The target is the UPF0213 protein PA14_14150 of Pseudomonas aeruginosa: MSEATAATAAIGKCWSVYLVRAENGALYCGISDDPLRRFDTHCSGKGARFFHSSPARALVYVEACASKGDALRRERAIKALSKRAKERLLVGVPVLREVGEPAI

The starting antibody Fv, numbered sequentially along each chain, is: VH: QVQLVQSGAEVKKPGSSVKVSCKASGGDPLQDYASWVRQAPGQGLEYLGYIFVNWRFPRYNQKFKGRVTITADKSTSTAYMELSSLRSEDTAVYYCARVEPNPEKPEPKWYWGQGTMVTVSS VL: DVVMTQSPLSLPVTLGQPASISCRSSQSLNGSDGDIPWYWFQQRPGQSPRRLIYKISPRLSGVPDRFSGSGSGTDFTLKISRVEAEDVGVYYCMQTSRRPNTFGQGTKLEIK

Here is the predicted structure of the unmutated complex.
Amino acid sequence: MSEATAATAAIGKCWSVYLVRAENGALYCGISDDPLRRFDTHCSGKGARFFHSSPARALVYVEACASKGDALRRERAIKALSKRAKERLLVGVPVLREVGEPAI
Amino acid sequence: QVQLVQSGAEVKKPGSSVKVSCKASGGDPLQDYASWVRQAPGQGLEYLGYIFVNWRFPRYNQKFKGRVTITADKSTSTAYMELSSLRSEDTAVYYCARVEPNPEKPEPKWYWGQGTMVTVSS
Amino acid sequence: DVVMTQSPLSLPVTLGQPASISCRSSQSLNGSDGDIPWYWFQQRPGQSPRRLIYKISPRLSGVPDRFSGSGSGTDFTLKISRVEAEDVGVYYCMQTSRRPNTFGQGTKLEIK
Repeated sequence: MSEATAATAAIGKCWSVYLVRAENGALYCGISDDPLRRFDTHCSGKGARFFHSSPARALVYVEACASKGDALRRERAIKALSKRAKERLLVGVPVLREVGEPAI
Repeated sequence: QVQLVQSGAEVKKPGSSVKVSCKASGGDPLQDYASWVRQAPGQGLEYLGYIFVNWRFPRYNQKFKGRVTITADKSTSTAYMELSSLRSEDTAVYYCARVEPNPEKPEPKWYWGQGTMVTVSS
Repeated sequence: DVVMTQSPLSLPVTLGQPASISCRSSQSLNGSDGDIPWYWFQQRPGQSPRRLIYKISPRLSGVPDRFSGSGSGTDFTLKISRVEAEDVGVYYCMQTSRRPNTFGQGTKLEIK
């Protein structure tokens, strides 16, 4: 009954909302079922246009969601936050991945 | 409120391994992760690493890479830290910590376990 | 690694007098909008650490107003306007801007 949720959490097929820190300090918010791969795509220059003027530097936040619909709803909520409120989400959260880190 | 309860004190011989557990209960699981910090007697705090429990991908302080393994079990809300090839200088209190961020308030809540004393002696 | 250097390492203070603890980072800790992701923690004897201050100045709820933080660039300061007996303990700065997270060496505050 609840084991499927635990198994889903162990593998990257879990829709998540995430934040990426750009070089100029700005935060980009998106959703993905594989935020690590999506972060690497942003770093390669093939991701969001947001990073064309200020490259992606760090994946700083990931929040797992029960579904894509939940992730979309959560994305809208996070995007509605001020920059200061988004920064509050990061308090005490370790950086998840930085540009140039080797894949595991 | 999040409550973190760690496993009990351990006495270990040099060259062996220790595995400390940290069980979480309560709180808002917006971000389900565990950080590990240690403190040798009379010394300061030293960061070991962390894991996001839902993603099971740990990150380590490079000083400890190769000797520390951080794992988690989402079903029991428990994180583990294992340190191998123990030396006398690994004698320390080991803490787990979690934060409960709140975008609507400036002060997220920080929670620390009670600490686990690991003594390495021959 | 970012090295966080605290001074002094030992700080005996008379009750009611001010105290000041400095922390310097080996690299500039940048944040958007001037935010600098660093913290001050207090560890009372026999207890786990607790966070006092996030970033430059905002005190956490439950932290007395006699505690304040300030700083810029690579230099950061924790001040206690009037030291009380309950303030005895070790104070740490910590940065989370660069991996790995690093702490200062700690400053032991004692009542003399």

All structures and effects on binding are computed predictions, not measurements.

## Mutant 1: CDR-H2

For predicted binding, VH p.Asn54Thr/p.Phe57Tyr is slightly beneficial, and the mutant becomes the running best. VH Phe57 lies against target Leu36 and Leu96; tyrosine keeps Leu36 and hydrogen-bonds to target Arg97 and Glu101. VH Thr54, like the asparagine before it, only grazes the target. The added hydroxyl plausibly suits this border between hydrophobic and charged surface, although neither swap is isolated.

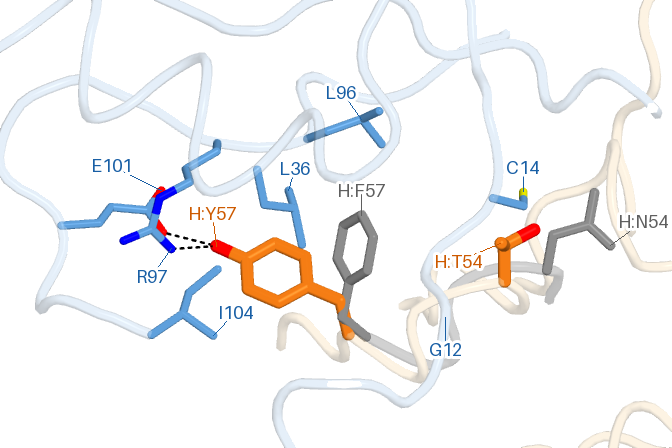
VH p.Asn54Thr/p.Phe57Tyr near target Cys14, Leu36, Arg97 and Glu101, with old side chains gray, new ones orange and target residues blue. Each close-up shows one of several predicted models, with close polar atoms joined by dashes; the text counts only contacts that most of the models share.

## Mutant 2: CDR-H3

The VH p.Pro106Leu/p.Glu107Leu mutant is predicted to bind about as well as the running best, which stands. VH Pro106 rests on target Arg88, whereas Glu107 and both new leucines lack a steady partner. The pose shifts, but the added hydrophobic surface apparently goes unused.

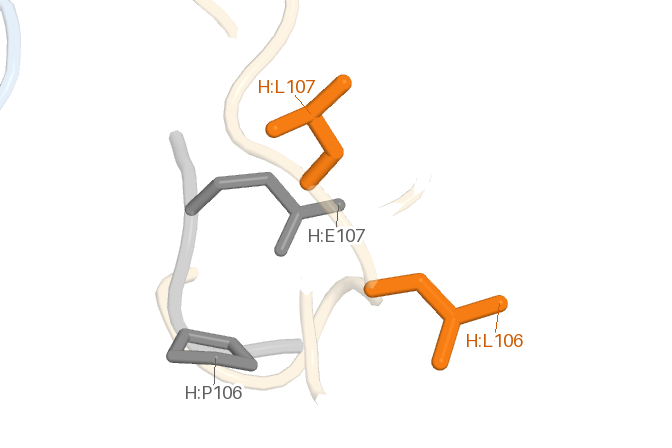
VH p.Pro106Leu/p.Glu107Leu, with the old binder overlaid on the new pose and no target residue near enough to draw.

## Mutant 3: CDR-H2 and CDR-L1

Following VH p.Arg56Gly/VL p.Asp33Glu, the modelled complex is about equally stable, and neither swap is kept. VH position 56 contributes little either way. VL Asp33 only brushes target Arg84, while the longer glutamate forms salt bridges with target Arg21 and Lys83 in a shifted pose. Repulsion from nearby target Glu87 may offset them.

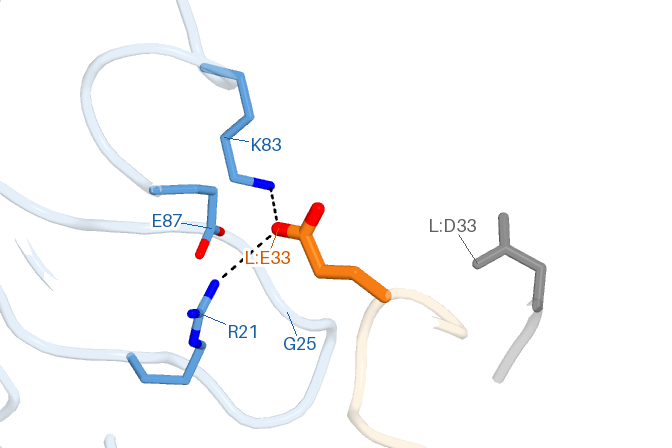
VL p.Asp33Glu near target Arg21, Lys83 and Glu87, with the old binder overlaid on the new pose.

## Mutant 4: CDR-H2 and CDR-H3

With VH p.Trp55Glu/p.Trp110His, predicted affinity falls far below that of the running best. VH Trp55 covers target Cys14, Pro35, Leu36 and Val62, and VH Trp110 lies on target Gly92. The mutant cannot be placed reliably, so its contacts are unknown. A charge on that largely nonpolar patch is a likely liability, but either swap could be responsible.

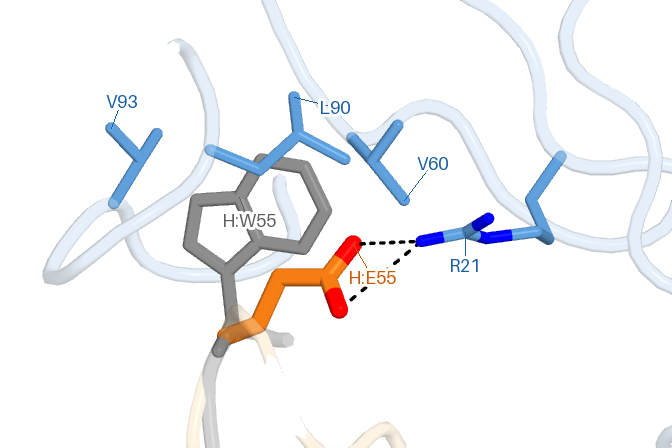
VH p.Trp55Glu near target Arg21, Val60, Leu90 and Val93, with the old binder overlaid on the new pose.

## Mutant 5: CDR-H1, CDR-H2 and CDR-L1

If VH p.Leu30Asn/p.Trp55Tyr/VL p.Gly31Val is introduced, binding is predicted to improve, and all three swaps enter the running best. VH Leu30 scarcely reaches target Ala64; asparagine settles against it and target Glu63, with a backbone-to-backbone hydrogen bond to Ala64. VH Tyr55 covers less than tryptophan but retains target Pro35 and hydrogen-bonds to target Ser16 and the Cys14 backbone. VL position 31 stays unengaged, so the VH swaps seem the likelier contributors.

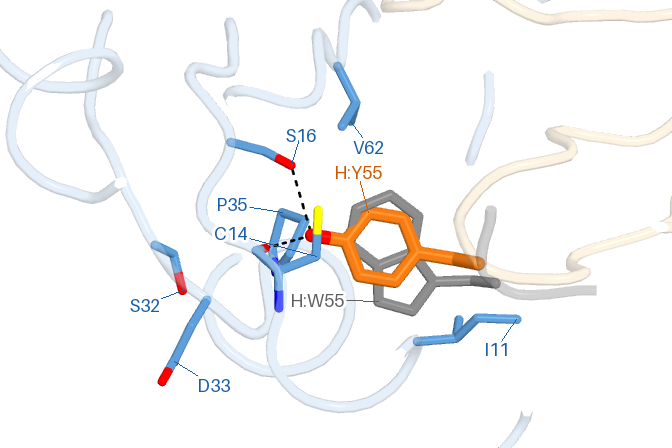
VH p.Trp55Tyr among target Cys14, Ser16, Pro35 and Val62.

## Mutant 6: CDR-H1 and CDR-L1

For predicted binding, VH p.Gln31Ile/VL p.Tyr39Gln is largely inconsequential and is not retained. VH Ile31 trades a hydrogen bond to target Tyr61 for packing against Tyr61 and Glu63. VL Gln39 keeps target Val91 but loses the tyrosine's hydrogen bond to the target Gly92 backbone. The gains and losses may cancel.

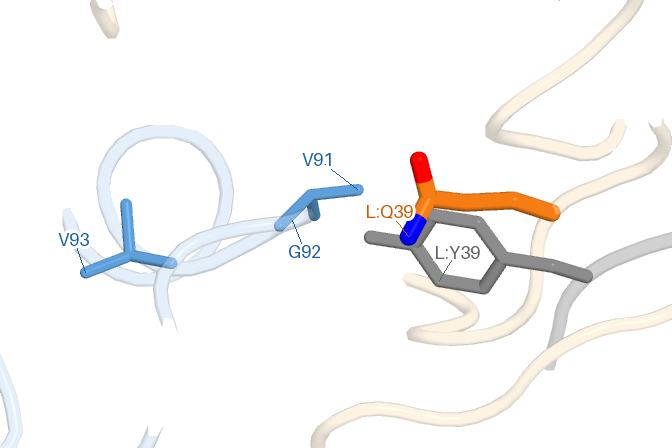
VL p.Tyr39Gln beside target Val91, Gly92 and Val93.

## Mutant 7: CDR-H1, CDR-H2 and CDR-L3

The VH p.Tyr33Leu/p.Tyr57Phe/VL p.Thr96Phe mutant is predicted to be a far worse binder than the running best. No reliable pose emerges. The swaps remove the VH Tyr33 ring from target Val93 and the hydroxyl from VH Tyr57, which hydrogen-bonds to target Arg97 and Glu101. They also add bulk where VL Thr96 skims target Val95, possibly crowding the interface.

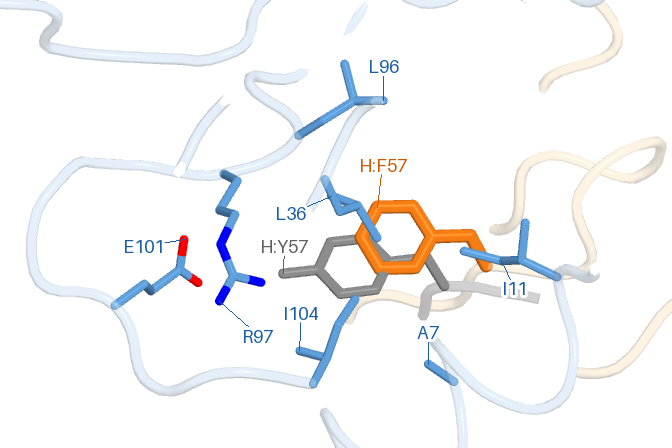
VH p.Tyr57Phe near target Leu36, Leu96, Arg97 and Glu101.

## Mutant 8: CDR-H1 and CDR-H3

Following VH p.Asn30Lys/p.Trp110Tyr, the complex is expected to be about as stable, leaving the running best unchanged. VH Lys30 gains a salt bridge with target Glu63, but gives up the backbone bond to target Ala64 and approaches the like charge of target Arg74. VH Tyr110 meets target Gly92 more lightly than tryptophan does. These costs may absorb the ionic gain.

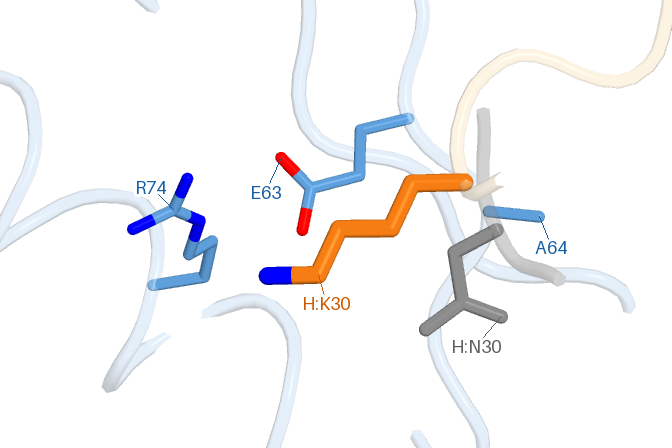
VH p.Asn30Lys beside target Glu63, Ala64 and Arg74.

## Mutant 9: CDR-H3

With VH p.Pro101Trp/p.Lys105Glu/p.Trp110Gln, computed affinity drops sharply relative to the running best. Beforehand, VH Pro101 sits on target Leu89, VH Lys105 grazes target Arg88, and VH Trp110 covers target Gly92. The mutant has no dependable pose. Replacing a compact, rigid proline and a broad ring could reshape the loop, though the effects cannot be separated.

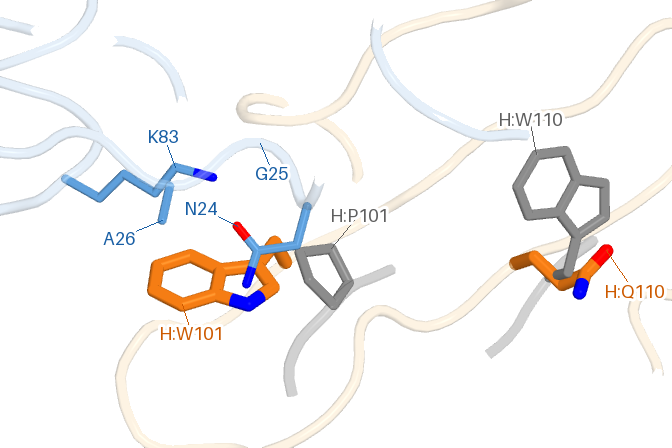
VH p.Pro101Trp/p.Trp110Gln near target Asn24, Gly25, Ala26 and Lys83, with the old binder overlaid on the new pose.

## Mutant 10: CDR-H2 and CDR-H3

If VH p.Arg56Ile/p.Pro103Tyr is introduced, the prediction is impaired binding, and the running best holds. VH Ile56 loses the arginine's contact with target Ile11. VH Tyr103 keeps target Leu81 and Leu89 and hydrogen-bonds to target Arg74, but forfeits target Ala85 and a backbone hydrogen bond to target Arg88. Proline may simply fit this partly helical surface better.

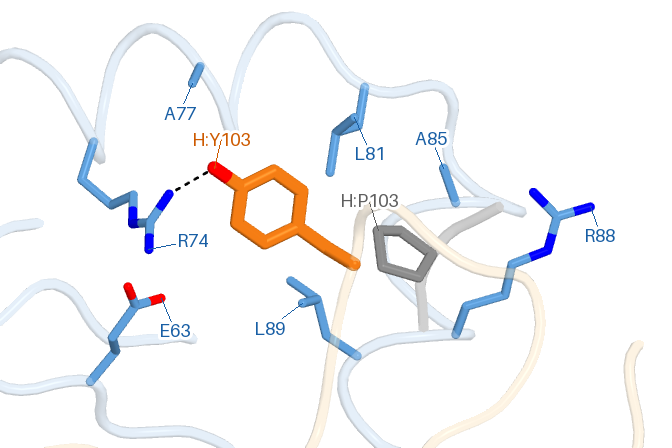
VH p.Pro103Tyr among target Arg74, Leu81, Ala85, Arg88 and Leu89.

## Mutant 11: CDR-H3

For predicted binding, VH p.Pro101Trp/p.Pro106Lys is severely harmful. The prolines rest on target Leu89 and Arg88 respectively, and the mutant cannot be positioned with confidence. VH p.Pro101Trp recurs from mutant 9, making it the main suspect, although lysine near target Arg88 could also be repelled.

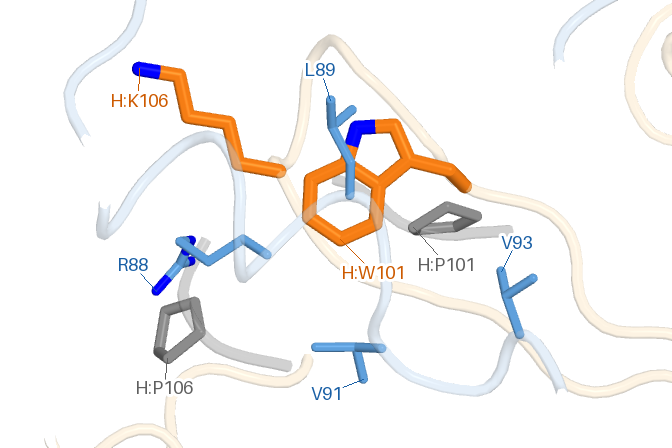
VH p.Pro101Trp/p.Pro106Lys near target Arg88, Leu89, Val91 and Val93.

## Mutant 12: CDR-H2 and CDR-H3

The VH p.Tyr55Phe/p.Val99Trp/p.Lys105Trp mutant is modelled as roughly as good a binder as the running best, and is set aside. VH Phe55 keeps target Pro35 but loses both hydrogen bonds. As the pose shifts, VH Trp99 retains target Val93 and exchanges Gly92 for Tyr61, while VH Trp105 finds no steady partner. New hydrogen bonds from CDR-H1 to target Glu63 may compensate.

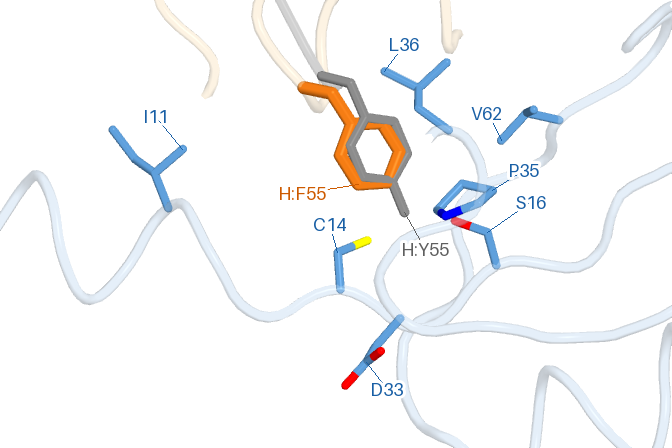
VH p.Tyr55Phe beside target Cys14, Ser16 and Pro35.

## Mutant 13: CDR-H1 and CDR-H3

Following VH p.Tyr33Leu/p.Asn102Gln, the predicted complex is similarly stable, so the running best remains. In a shifted pose, VH position 33 moves from target Val93 to Pro94, and VH Gln102 loses a marginal contact with target Arg88. Leucine is tolerated here, suggesting that it does not alone explain mutant 7.

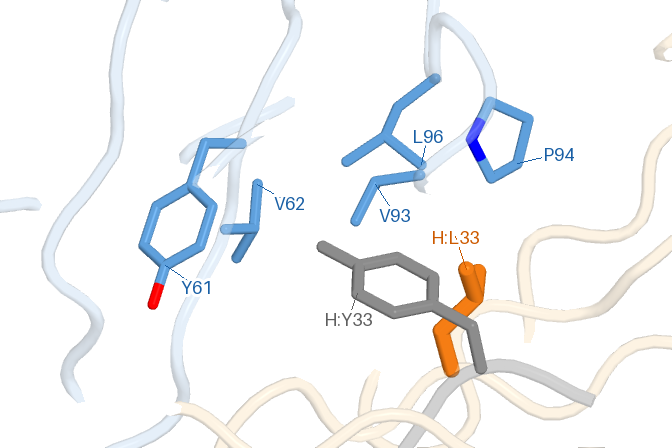
VH p.Tyr33Leu near target Val93, Pro94 and Leu96.

## Mutant 14: CDR-H3 and CDR-L3

With VH p.Asn102Asp/p.Lys105Leu/VL p.Arg99Phe, predicted affinity roughly matches the running best, and no swap is adopted. Both VH positions lose glancing contacts with target Arg88. VL Arg99 forms salt bridges with target Glu98 and Glu101, whereas phenylalanine hardly engages the surface. The contacts do not explain why this loss costs so little.

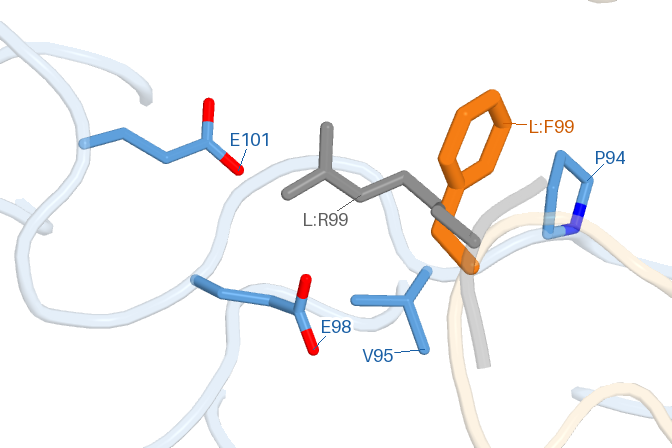
VL p.Arg99Phe near target Pro94, Val95, Glu98 and Glu101.

## Mutant 15: CDR-H1 and CDR-H2

If VH p.Tyr33Ile/p.Phe52Leu is introduced, predicted binding improves greatly, and the mutant becomes the running best. VH Ile33 leaves the tyrosine's partner, target Val93, for Pro94 and Leu96. VH Leu52 keeps target Val62 but releases Leu96, and VH Gln31 takes up target Val93. Two smaller aliphatic side chains may fit this hydrophobic surface more closely than two rings, although neither can be credited alone.

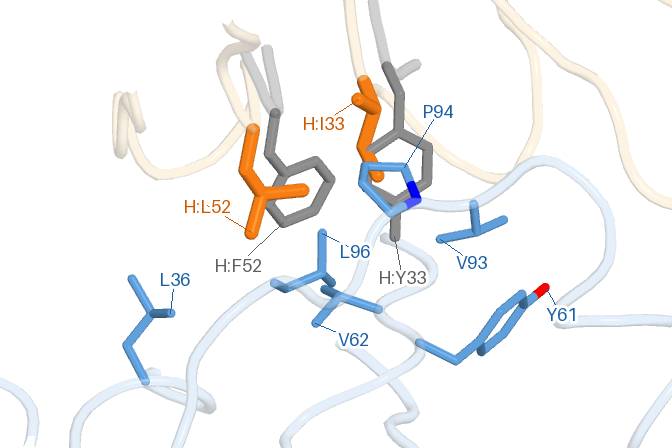
VH p.Tyr33Ile/p.Phe52Leu among target Val62, Val93, Pro94 and Leu96.

## What the predictions favor

The overall best design combines mutants 1, 5 and 15 and is predicted to bind far better than the start, with moderate confidence in its interface: VH: QVQLVQSGAEVKKPGSSVKVSCKASGGDPNQDIASWVRQAPGQGLEYLGYILVTYRYPRYNQKFKGRVTITADKSTSTAYMELSSLRSEDTAVYYCARVEPNPEKPEPKWYWGQGTMVTVSS VL: DVVMTQSPLSLPVTLGQPASISCRSSQSLNVSDGDIPWYWFQQRPGQSPRRLIYKISPRLSGVPDRFSGSGSGTDFTLKISRVEAEDVGVYYCMQTSRRPNTFGQGTKLEIK

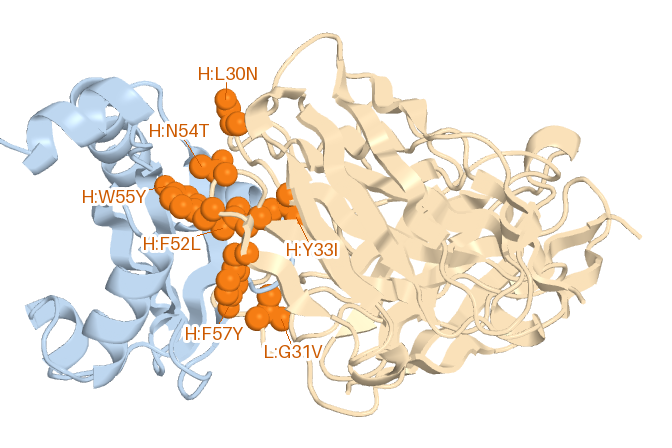
The final complex, with the target pale blue, the binder pale orange and side chains that differ from the start as orange spheres.

The predictions favor close packing around target Val62 and the stretch from Val91 to Leu96. Aliphatic VH Ile33 and Leu52 suit this surface as a pair. Beside them, VH Tyr50 and VL Tyr39 both pack and hydrogen-bond to the target backbone, and VH Trp110 covers target Gly92.

Where the surface turns polar, the favored residues combine packing with hydrogen-bonding groups: VH Tyr55 at target Cys14 and Ser16, VH Tyr57 at target Arg97 and Glu101, and VH Asn30 beside target Glu63. Compact prolines at VH 101 and 103 suit the patch formed by target Leu81, Ala85 and Leu89.

Because every mutant combines swaps, the cautions remain inferences. Extra salt bridges near like charges, and hydrophobic residues that reach no partner, bring no predicted gain. The predictions argue against large rings at VH 101, VH 103 and VL 96, an acid at VH 55, and histidine or glutamine at VH 110.